Q: The target is ketohydroxyglutarate aldolase from Arthrobacter: MNFTVTVQDSHRSEIQDVAERLRARGLEVDRVLEAVGMITGSAPEDRQAELEAVDGVSSVDGEVRFLLPPPDSDIQ

The starting minibinder is: SEYERLKRFLMRTMQRFFRRIRRLIKEKGLSKEKEEEFEKKMNELEKDAKKVDITEDIFEEFLDELEELEEKLEKIIESQ

Predicted complex (target, then binder):
Amino acid sequence: MNFTVTVQDSHRSEIQDVAERLRARGLEVDRVLEAVGMITGSAPEDRQAELEAVDGVSSVDGEVRFLLPPPDSDIQ
Amino acid sequence: SEYERLKRFLMRTMQRFFRRIRRLIKEKGLSKEKEEEFEKKMNELEKDAKKVDITEDIFEEFLDELEELEEKLEKIIESQ
């Protein structure tokens, strides 16, 4: 699942530390946008609540990754 | 559709990114000329994203564009 993490303004200067905390919770970090305080990456869907609980995280937004029509549609 | 879901996600990501860019422009006091330059680019990216089906490859291309825009802003801030 694709995640976009928004970092709290108070933690923007330590965004690399925030990224490491997210990695410890299972986020595969793709991009660290230091100036704007955003981190993109991927993780299993069930990790969203844990990622939101990381110190320095303001919000987490997520979307399923699409390579083919997802098997979680009604056609299973 | 899967393309519509990824497009909505990209649009949400871009809107959050643009909000933070605009805030940073105000905080650092960029000139009106520079502010207009960033607004023009952000509008172009938003229009481009609305016109196409967003595959994973195209999604990554837009993220590259956002990263380049941020890098440009950082360089301008450092030169001021």

A: All structures and outcomes here are computed predictions, not experimental measurements.

Q: The binder's Glu2 rests against target Phe66. I'd welcome your opinion on whether E2Y pushes affinity up or down.

A: Neither direction, the prediction suggests. Tyr2 keeps that contact and also reaches target Pro70, apparently adding little. The starting design stays the running best.

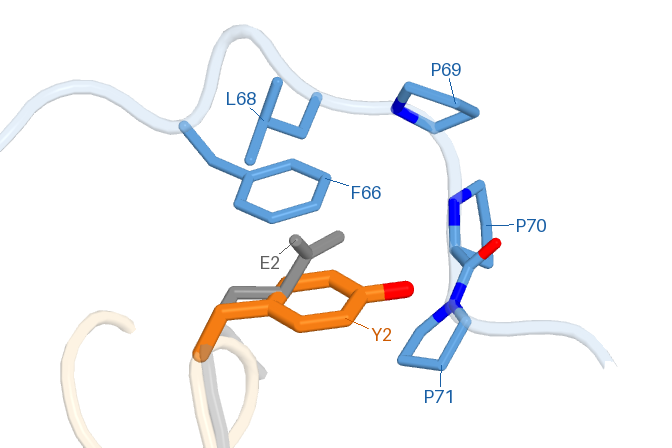
E2Y is shown near target Phe66 and Pro70, with the old side chain gray, the new one orange and target residues blue. Dashes in these pictures mark polar contacts in a single prediction; a bond that most other predictions lack is treated as absent in the text.

Q: I'm thinking about D64Q, where the binder's Asp64 forms a salt bridge with target Arg31. Worth it?

A: Probably not; binding is predicted to fall sharply, and no reliable pose emerges. Glutamine is longer and neutral, so the missing charge pair is a likely cause.

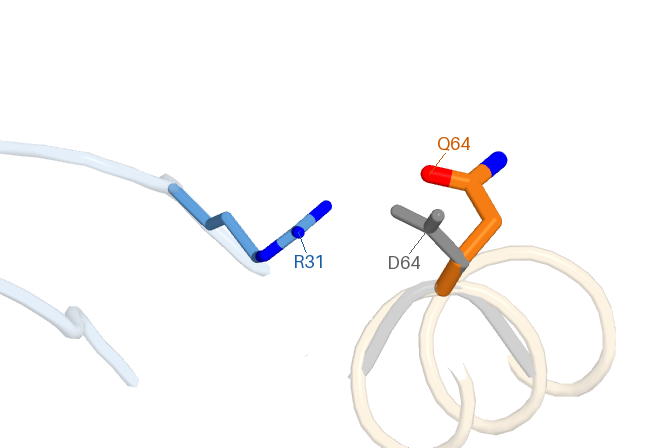
D64Q is overlaid on the earlier pose beside target Arg31.

Q: The binder's Arg20 pairs with target Asp9, lies against Val36 and Met38, and hydrogen-bonds to the backbone of Val7, Val36 and Gly37. If we make R20H, do we lose affinity?

A: Yes, predicted affinity falls steeply, and the binder cannot be placed with confidence. Histidine, shorter and mostly neutral, probably cannot reproduce arginine's network.

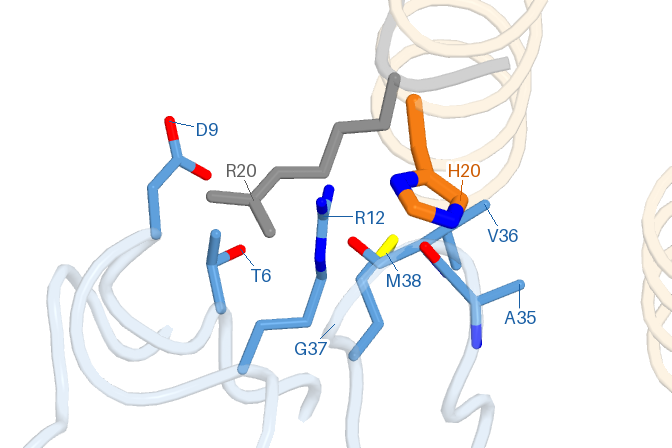
R20H is overlaid on the earlier pose near target Asp9, Val36, Gly37 and Met38.

Q: The binder's Glu27 only grazes target Arg12. Is E27L an upgrade over the running best for binding?

A: No, it's a predicted sideways move, and isn't kept. Leu27 makes no lasting contact, suggesting a peripheral position.

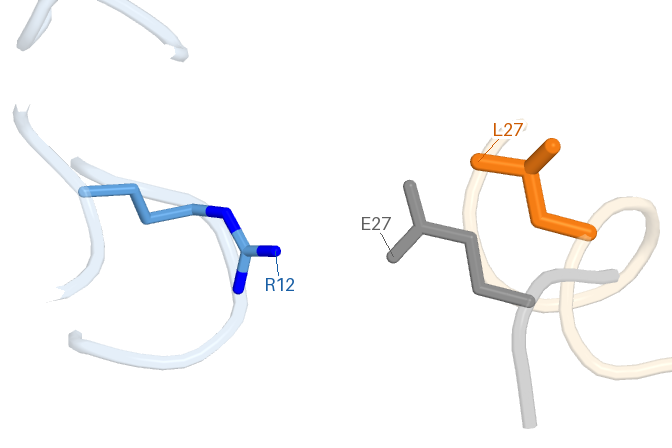
E27L is shown with target Arg12.

Q: Binder Glu2 touches target Phe66; binder Phe9 covers target Asn2 to Thr4 and Asp61 to Glu63; binder Phe17 meets target Leu33, Val36 and Met38; and binder Leu24 touches target Ala35. Do E2A, F9H, F17K and L24D together push affinity up or down?

A: Far down, in the prediction, with no dependable pose. Making three hydrophobic contacts polar or charged probably spoils the packing, though no single mutation can be blamed.

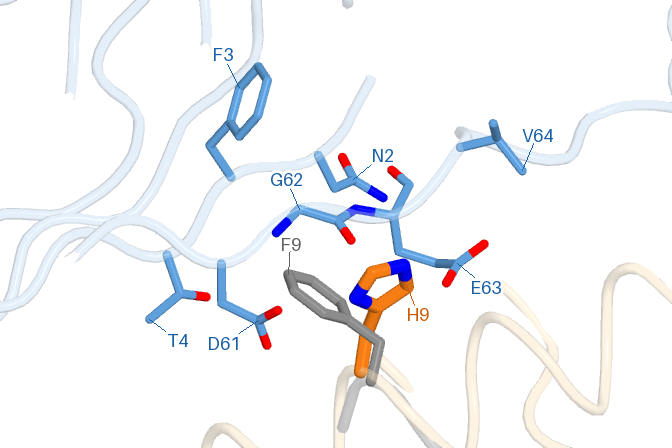
F9H is overlaid on the earlier pose near target Asn2, Thr4, Asp61 and Glu63.

Q: The binder's Glu74 sits against target Ala35. Is E74K worth it?

A: Probably, yes. A gain in binding is predicted. Lys74 still touches Ala35 and adds a salt bridge to target Glu34, so the benefit likely comes from replacing a like charge with an opposite one. This becomes the running best.

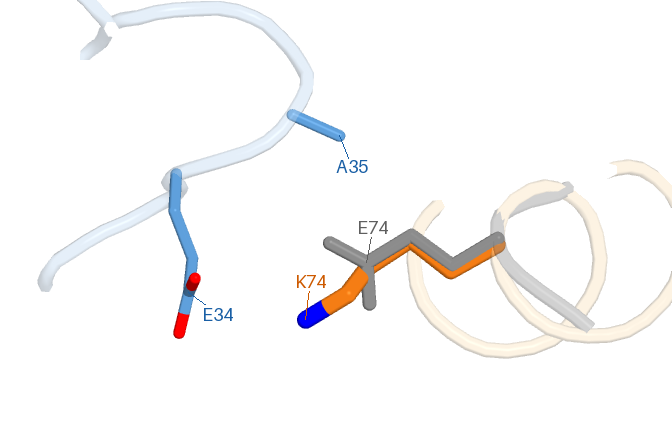
E74K is shown with target Glu34 and Ala35.

Q: If we make D64Y, replacing the binder aspartate that pairs with target Arg31, do we lose affinity?

A: Yes, predicted affinity falls a long way, and the pose is uncertain. Tyrosine, like glutamine, removes the charge and adds bulk, suggesting that a small acid suits this spot.

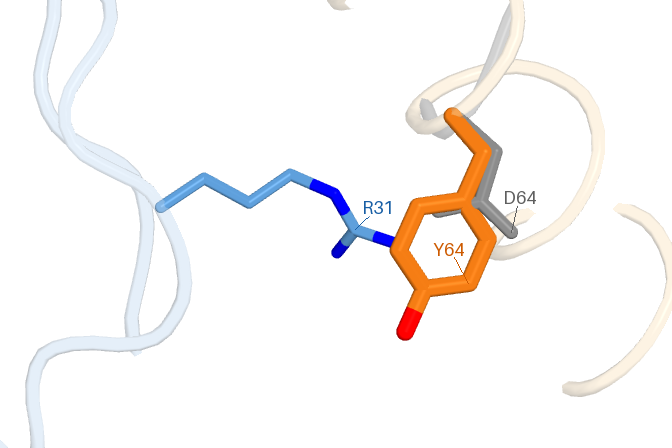
D64Y is overlaid on the earlier pose beside target Arg31.

Q: The binder's Phe17 nestles among target Leu33, Val36 and Met38. Is F17Q an upgrade over the running best?

A: No, it's a large predicted downgrade, with no convincing placement of the binder. A polar amide is probably poor cover for that hydrophobic patch.

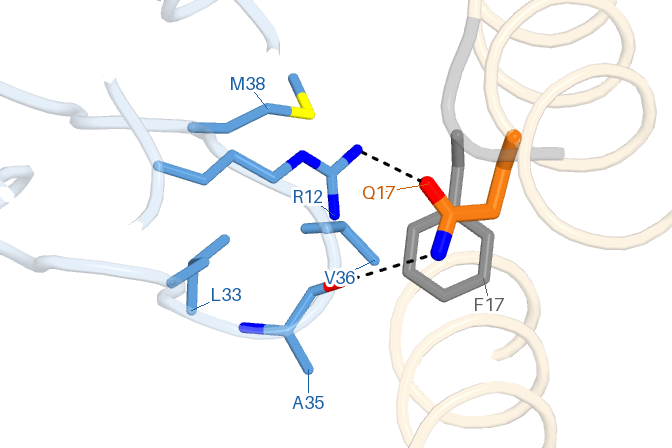
F17Q is shown with target Leu33, Val36 and Met38.

Q: Binder Thr13 hydrogen-bonds to target Thr4; binder Glu56 bonds to target Asn2 and touches Phe66; binder Leu63 leans on target Arg31; and binder Glu70 bonds to the target's Glu34, Ala35 and Val36 backbone. Which way do T13L, E56V, L63Y and E70R together push affinity?

A: Steeply down, by prediction, leaving no trustworthy pose. Lost hydrogen bonds are a plausible cause, but the mutations' effects can't be separated.

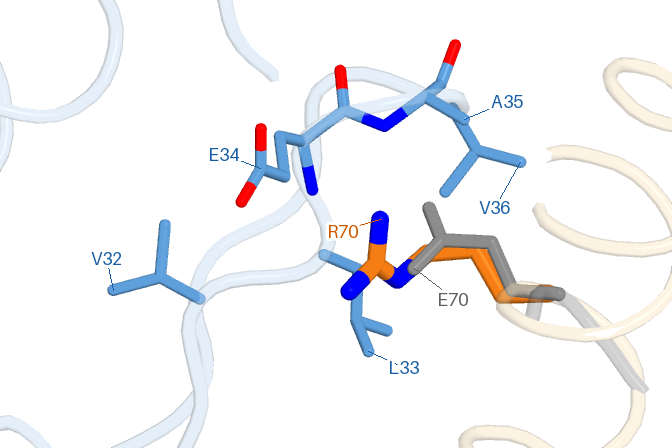
E70R is overlaid on the earlier pose beside target Val32 through Val36.

Q: Besides those backbone bonds, the binder's Glu70 presses against target Leu33, Ala35 and Val36. I'm thinking about E70D. Worth it?

A: Probably, yes; stronger binding is predicted. Asp70 gives up the packing against Val36 but keeps the backbone bonds, and binder Leu73 now reaches target Ala35. The shorter acid may let the helix sit closer to this loop, outweighing a lost salt bridge between binder Arg16 and target Asp61. E70D joins E74K in the running best.

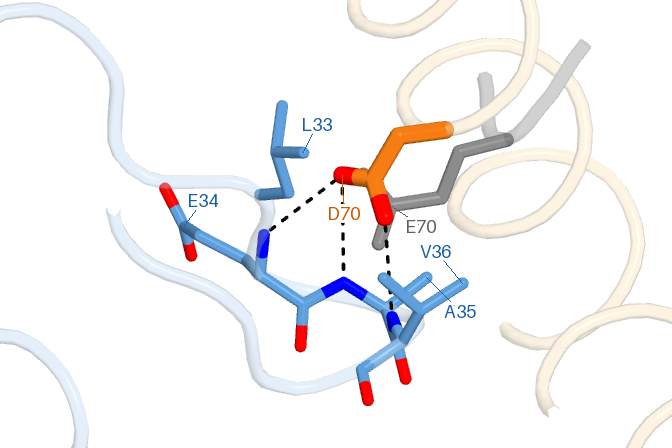
E70D is shown with target Leu33 through Val36.

Q: Binder Leu6 brushes target Asn2 and Phe66; binder Phe9 spans the target's Thr4 and Asp61 strands; binder Glu60 pairs with target Arg31; and binder Asp70 holds the target's Ala35 loop. If we make L6M, F9M, E60Y and D70E, do we lose affinity?

A: Yes, predicted affinity drops heavily, and the pose changes. Met6 has no stable partner, Met9 touches only Thr4, Tyr60 lies against Arg31, and Glu70 loses the loop bonds. Glu70 makes those bonds in earlier designs, so their loss probably reflects the combination.

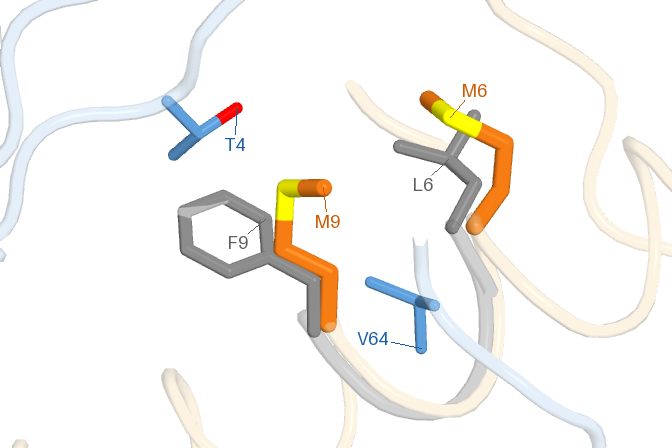
F9M and L6M are shown near target Thr4 and Val64, with the old binder overlaid on the new pose.

Q: The binder's Leu24 now rests on target Val36. Is L24M an upgrade for binding?

A: No, it's a sideways move in the prediction, so Leu24 stays. Met24 lies against target Arg12 instead, apparently an even trade.

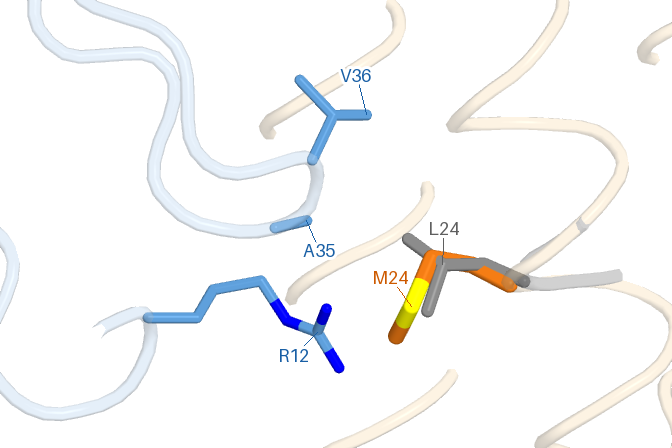
L24M is shown with target Arg12, Ala35 and Val36.

Q: Binder Arg8 has no regular partner; binder Phe9 spans those two target strands; binder Ile21 touches target Val36; and binder Glu67 pairs with target Arg31 while lying against it and Leu33. Do R8A, F9L, I21V and E67L push affinity up or down?

A: Up, the prediction says, and all four enter the running best. Leu9 keeps target Asn2 and Asp61 to Glu63, Val21 only skims Val36, and Ala8 stays clear. Leu67 loses the salt bridge but keeps the packing. Leucine may suit Leu33 and the hydrocarbon stem of Arg31, though no mutation can take the credit alone.

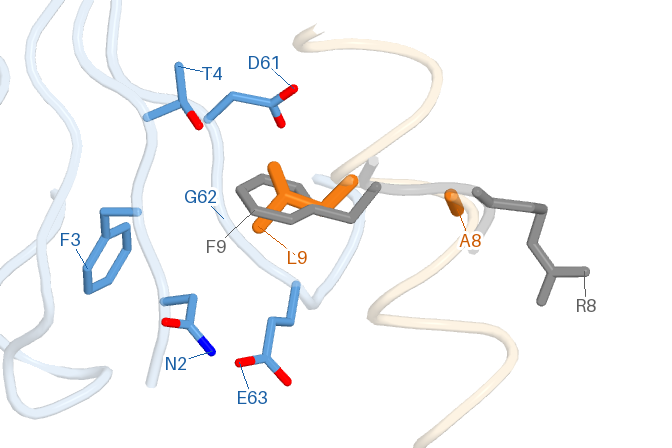
F9L and R8A are shown with target Asn2 to Thr4 and Asp61 to Glu63.

Q: The binder's Glu60 makes a salt bridge and a backbone hydrogen bond with target Arg31, close to the like-charged Asp30. Is E60D worth it?

A: Not for binding; no change is expected, and it isn't kept. Asp60 preserves both the attractions and the nearby like charge, which probably explains the tie.

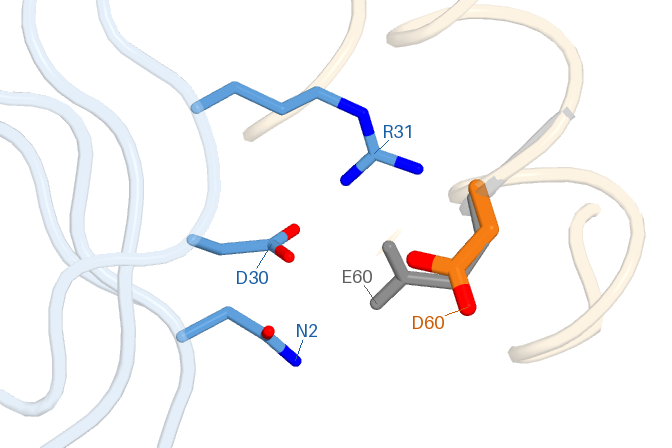
E60D is shown with target Asn2, Asp30 and Arg31.

Q: The binder's Thr13 touches and hydrogen-bonds to target Thr4. If we make T13Y, do we lose affinity?

A: Yes, a large loss is predicted. Tyr13 touches target Thr4, Met38 and Thr40 and bonds to the Ile39 backbone, but the Thr4 hydrogen bond goes, as does binder Arg12's bond to target Gly62. Despite its extra contacts, the ring may be too bulky here.

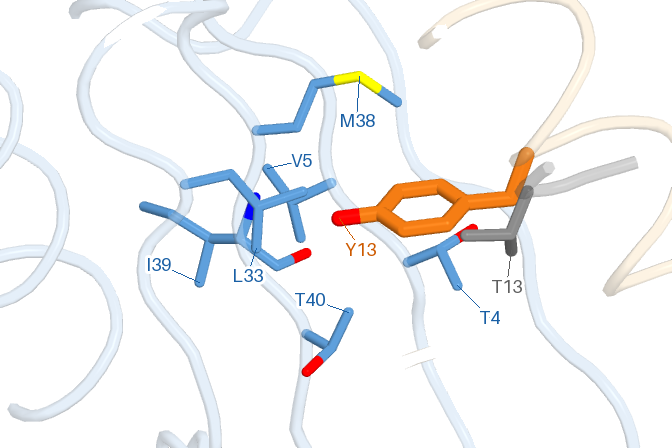
T13Y is shown with target Thr4, Met38, Ile39 and Thr40.

Q: The binder's Leu9 lies across target Asn2, Asp61, Gly62 and Glu63. Is L9N an upgrade over the running best?

A: No, it's a predicted downgrade. Asn9 makes only glancing contacts, and target Asp61 switches its salt bridge from binder Arg12 to Arg16. Although this surface is polar, it seems to prefer a larger, nonpolar cover.

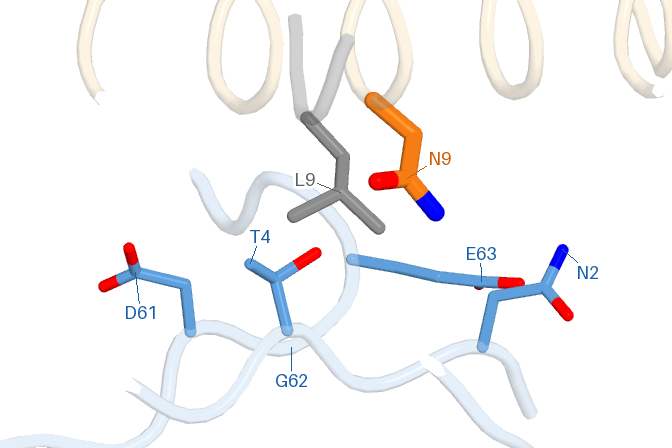
L9N is shown with target Asn2, Thr4 and Asp61 to Glu63.

Q: The binder's Glu56 hydrogen-bonds to target Asn2. I'd welcome your opinion on whether E56Q pushes affinity up or down.

A: Down, according to the prediction. Gln56 keeps that bond, so the local contact doesn't explain it. Elsewhere, binder Leu6 leaves target Glu63 and binder Arg12 loses its bond to target Gly62, which may contribute.

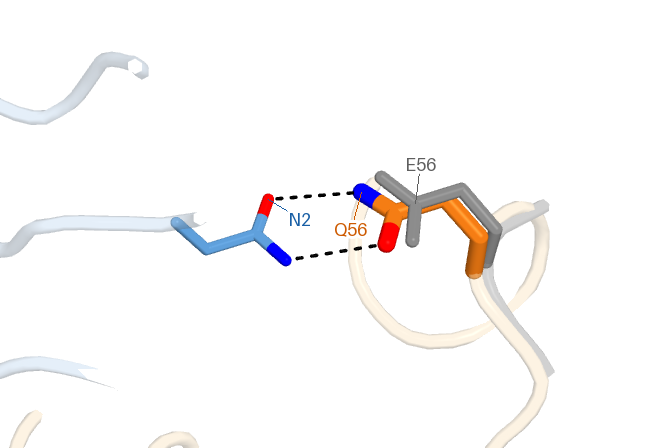
E56Q is shown with target Asn2.

Q: I'm thinking about E60R, reversing the charge of the binder glutamate that pairs with target Arg31 beside Asp30. Worth it?

A: Not for binding; no change is expected, so Glu60 stays. Arg60 pairs with Asp30 instead, and binder Leu63 slips off Arg31. With opposite charges side by side, the target seems to accept either sign.

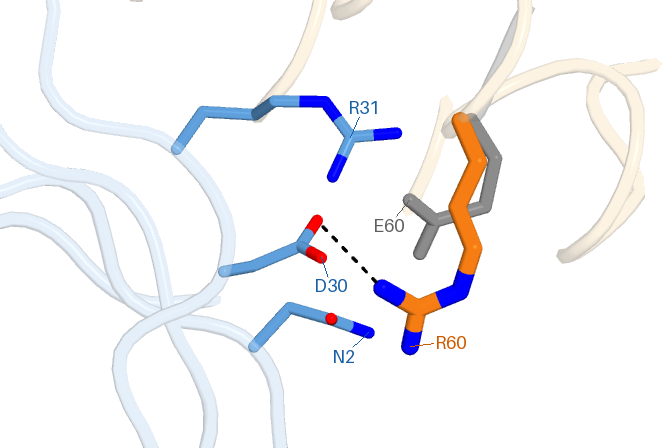
E60R is shown with target Asn2, Asp30 and Arg31.

Q: The binder's Phe17 covers target Leu33, Val36 and Met38. If we make F17W, do we lose affinity?

A: No, predicted affinity holds about level, though the mutation isn't carried forward. Trp17 loses Leu33 but keeps Val36 and Met38, likely supplying the hydrophobic surface that glutamine lacks.

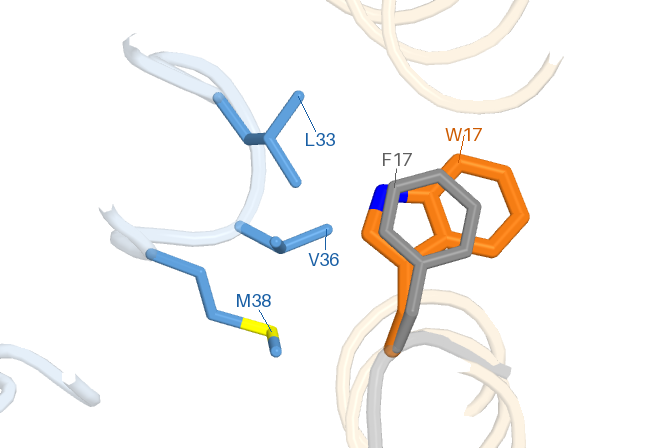
F17W is shown with target Leu33, Val36 and Met38.

Q: Which design is best overall?

A: The one carrying R8A, F9L, I21V, E67L, E70D and E74K, which has a confidently modelled interface and is predicted to bind far better than the start: SEYERLKALLMRTMQRFFRRVRRLIKEKGLSKEKEEEFEKKMNELEKDAKKVDITEDIFEEFLDELLELDEKLKKIIESQ

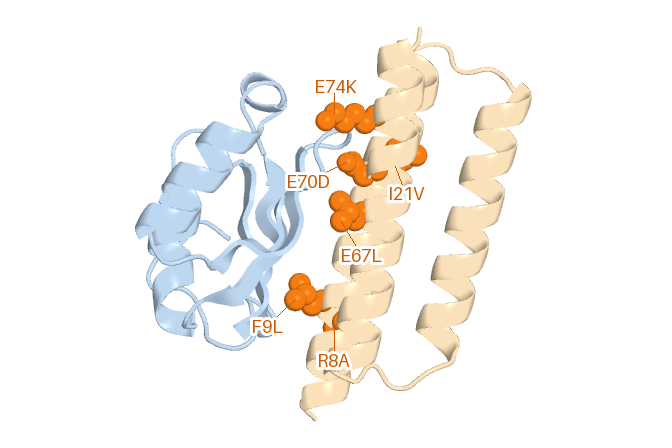
The whole final complex is shown with the target pale blue, the binder pale orange and side chains that differ from the start as orange spheres.

Q: What does this target want from a binder?

A: On the binder's first helix, the predictions favor an aromatic residue at 17 over target Val36 and Met38, and arginine at 20 to engage target Asp9 and the nearby backbone. They also favor a small hydrogen-bonding threonine at 13 against target Thr4, and leucine or phenylalanine at 9.

On the third helix, they favor glutamate at 56 by target Asn2, aspartate at 64 for target Arg31, aspartate at 70 for the target's Glu34 to Val36 backbone, and lysine at 74 for Glu34 itself. Leucine at 67 is supported only as part of a group. Binder positions 2, 24, 27 and 60 tolerate the single mutations tried, with no predicted gain.

The predictions argue against swapping the hydrophobic residues at binder positions 9 and 17 for polar ones, putting a bulky ring at 13, shortening Arg20 to histidine, or neutralizing the acids at 56 and 64.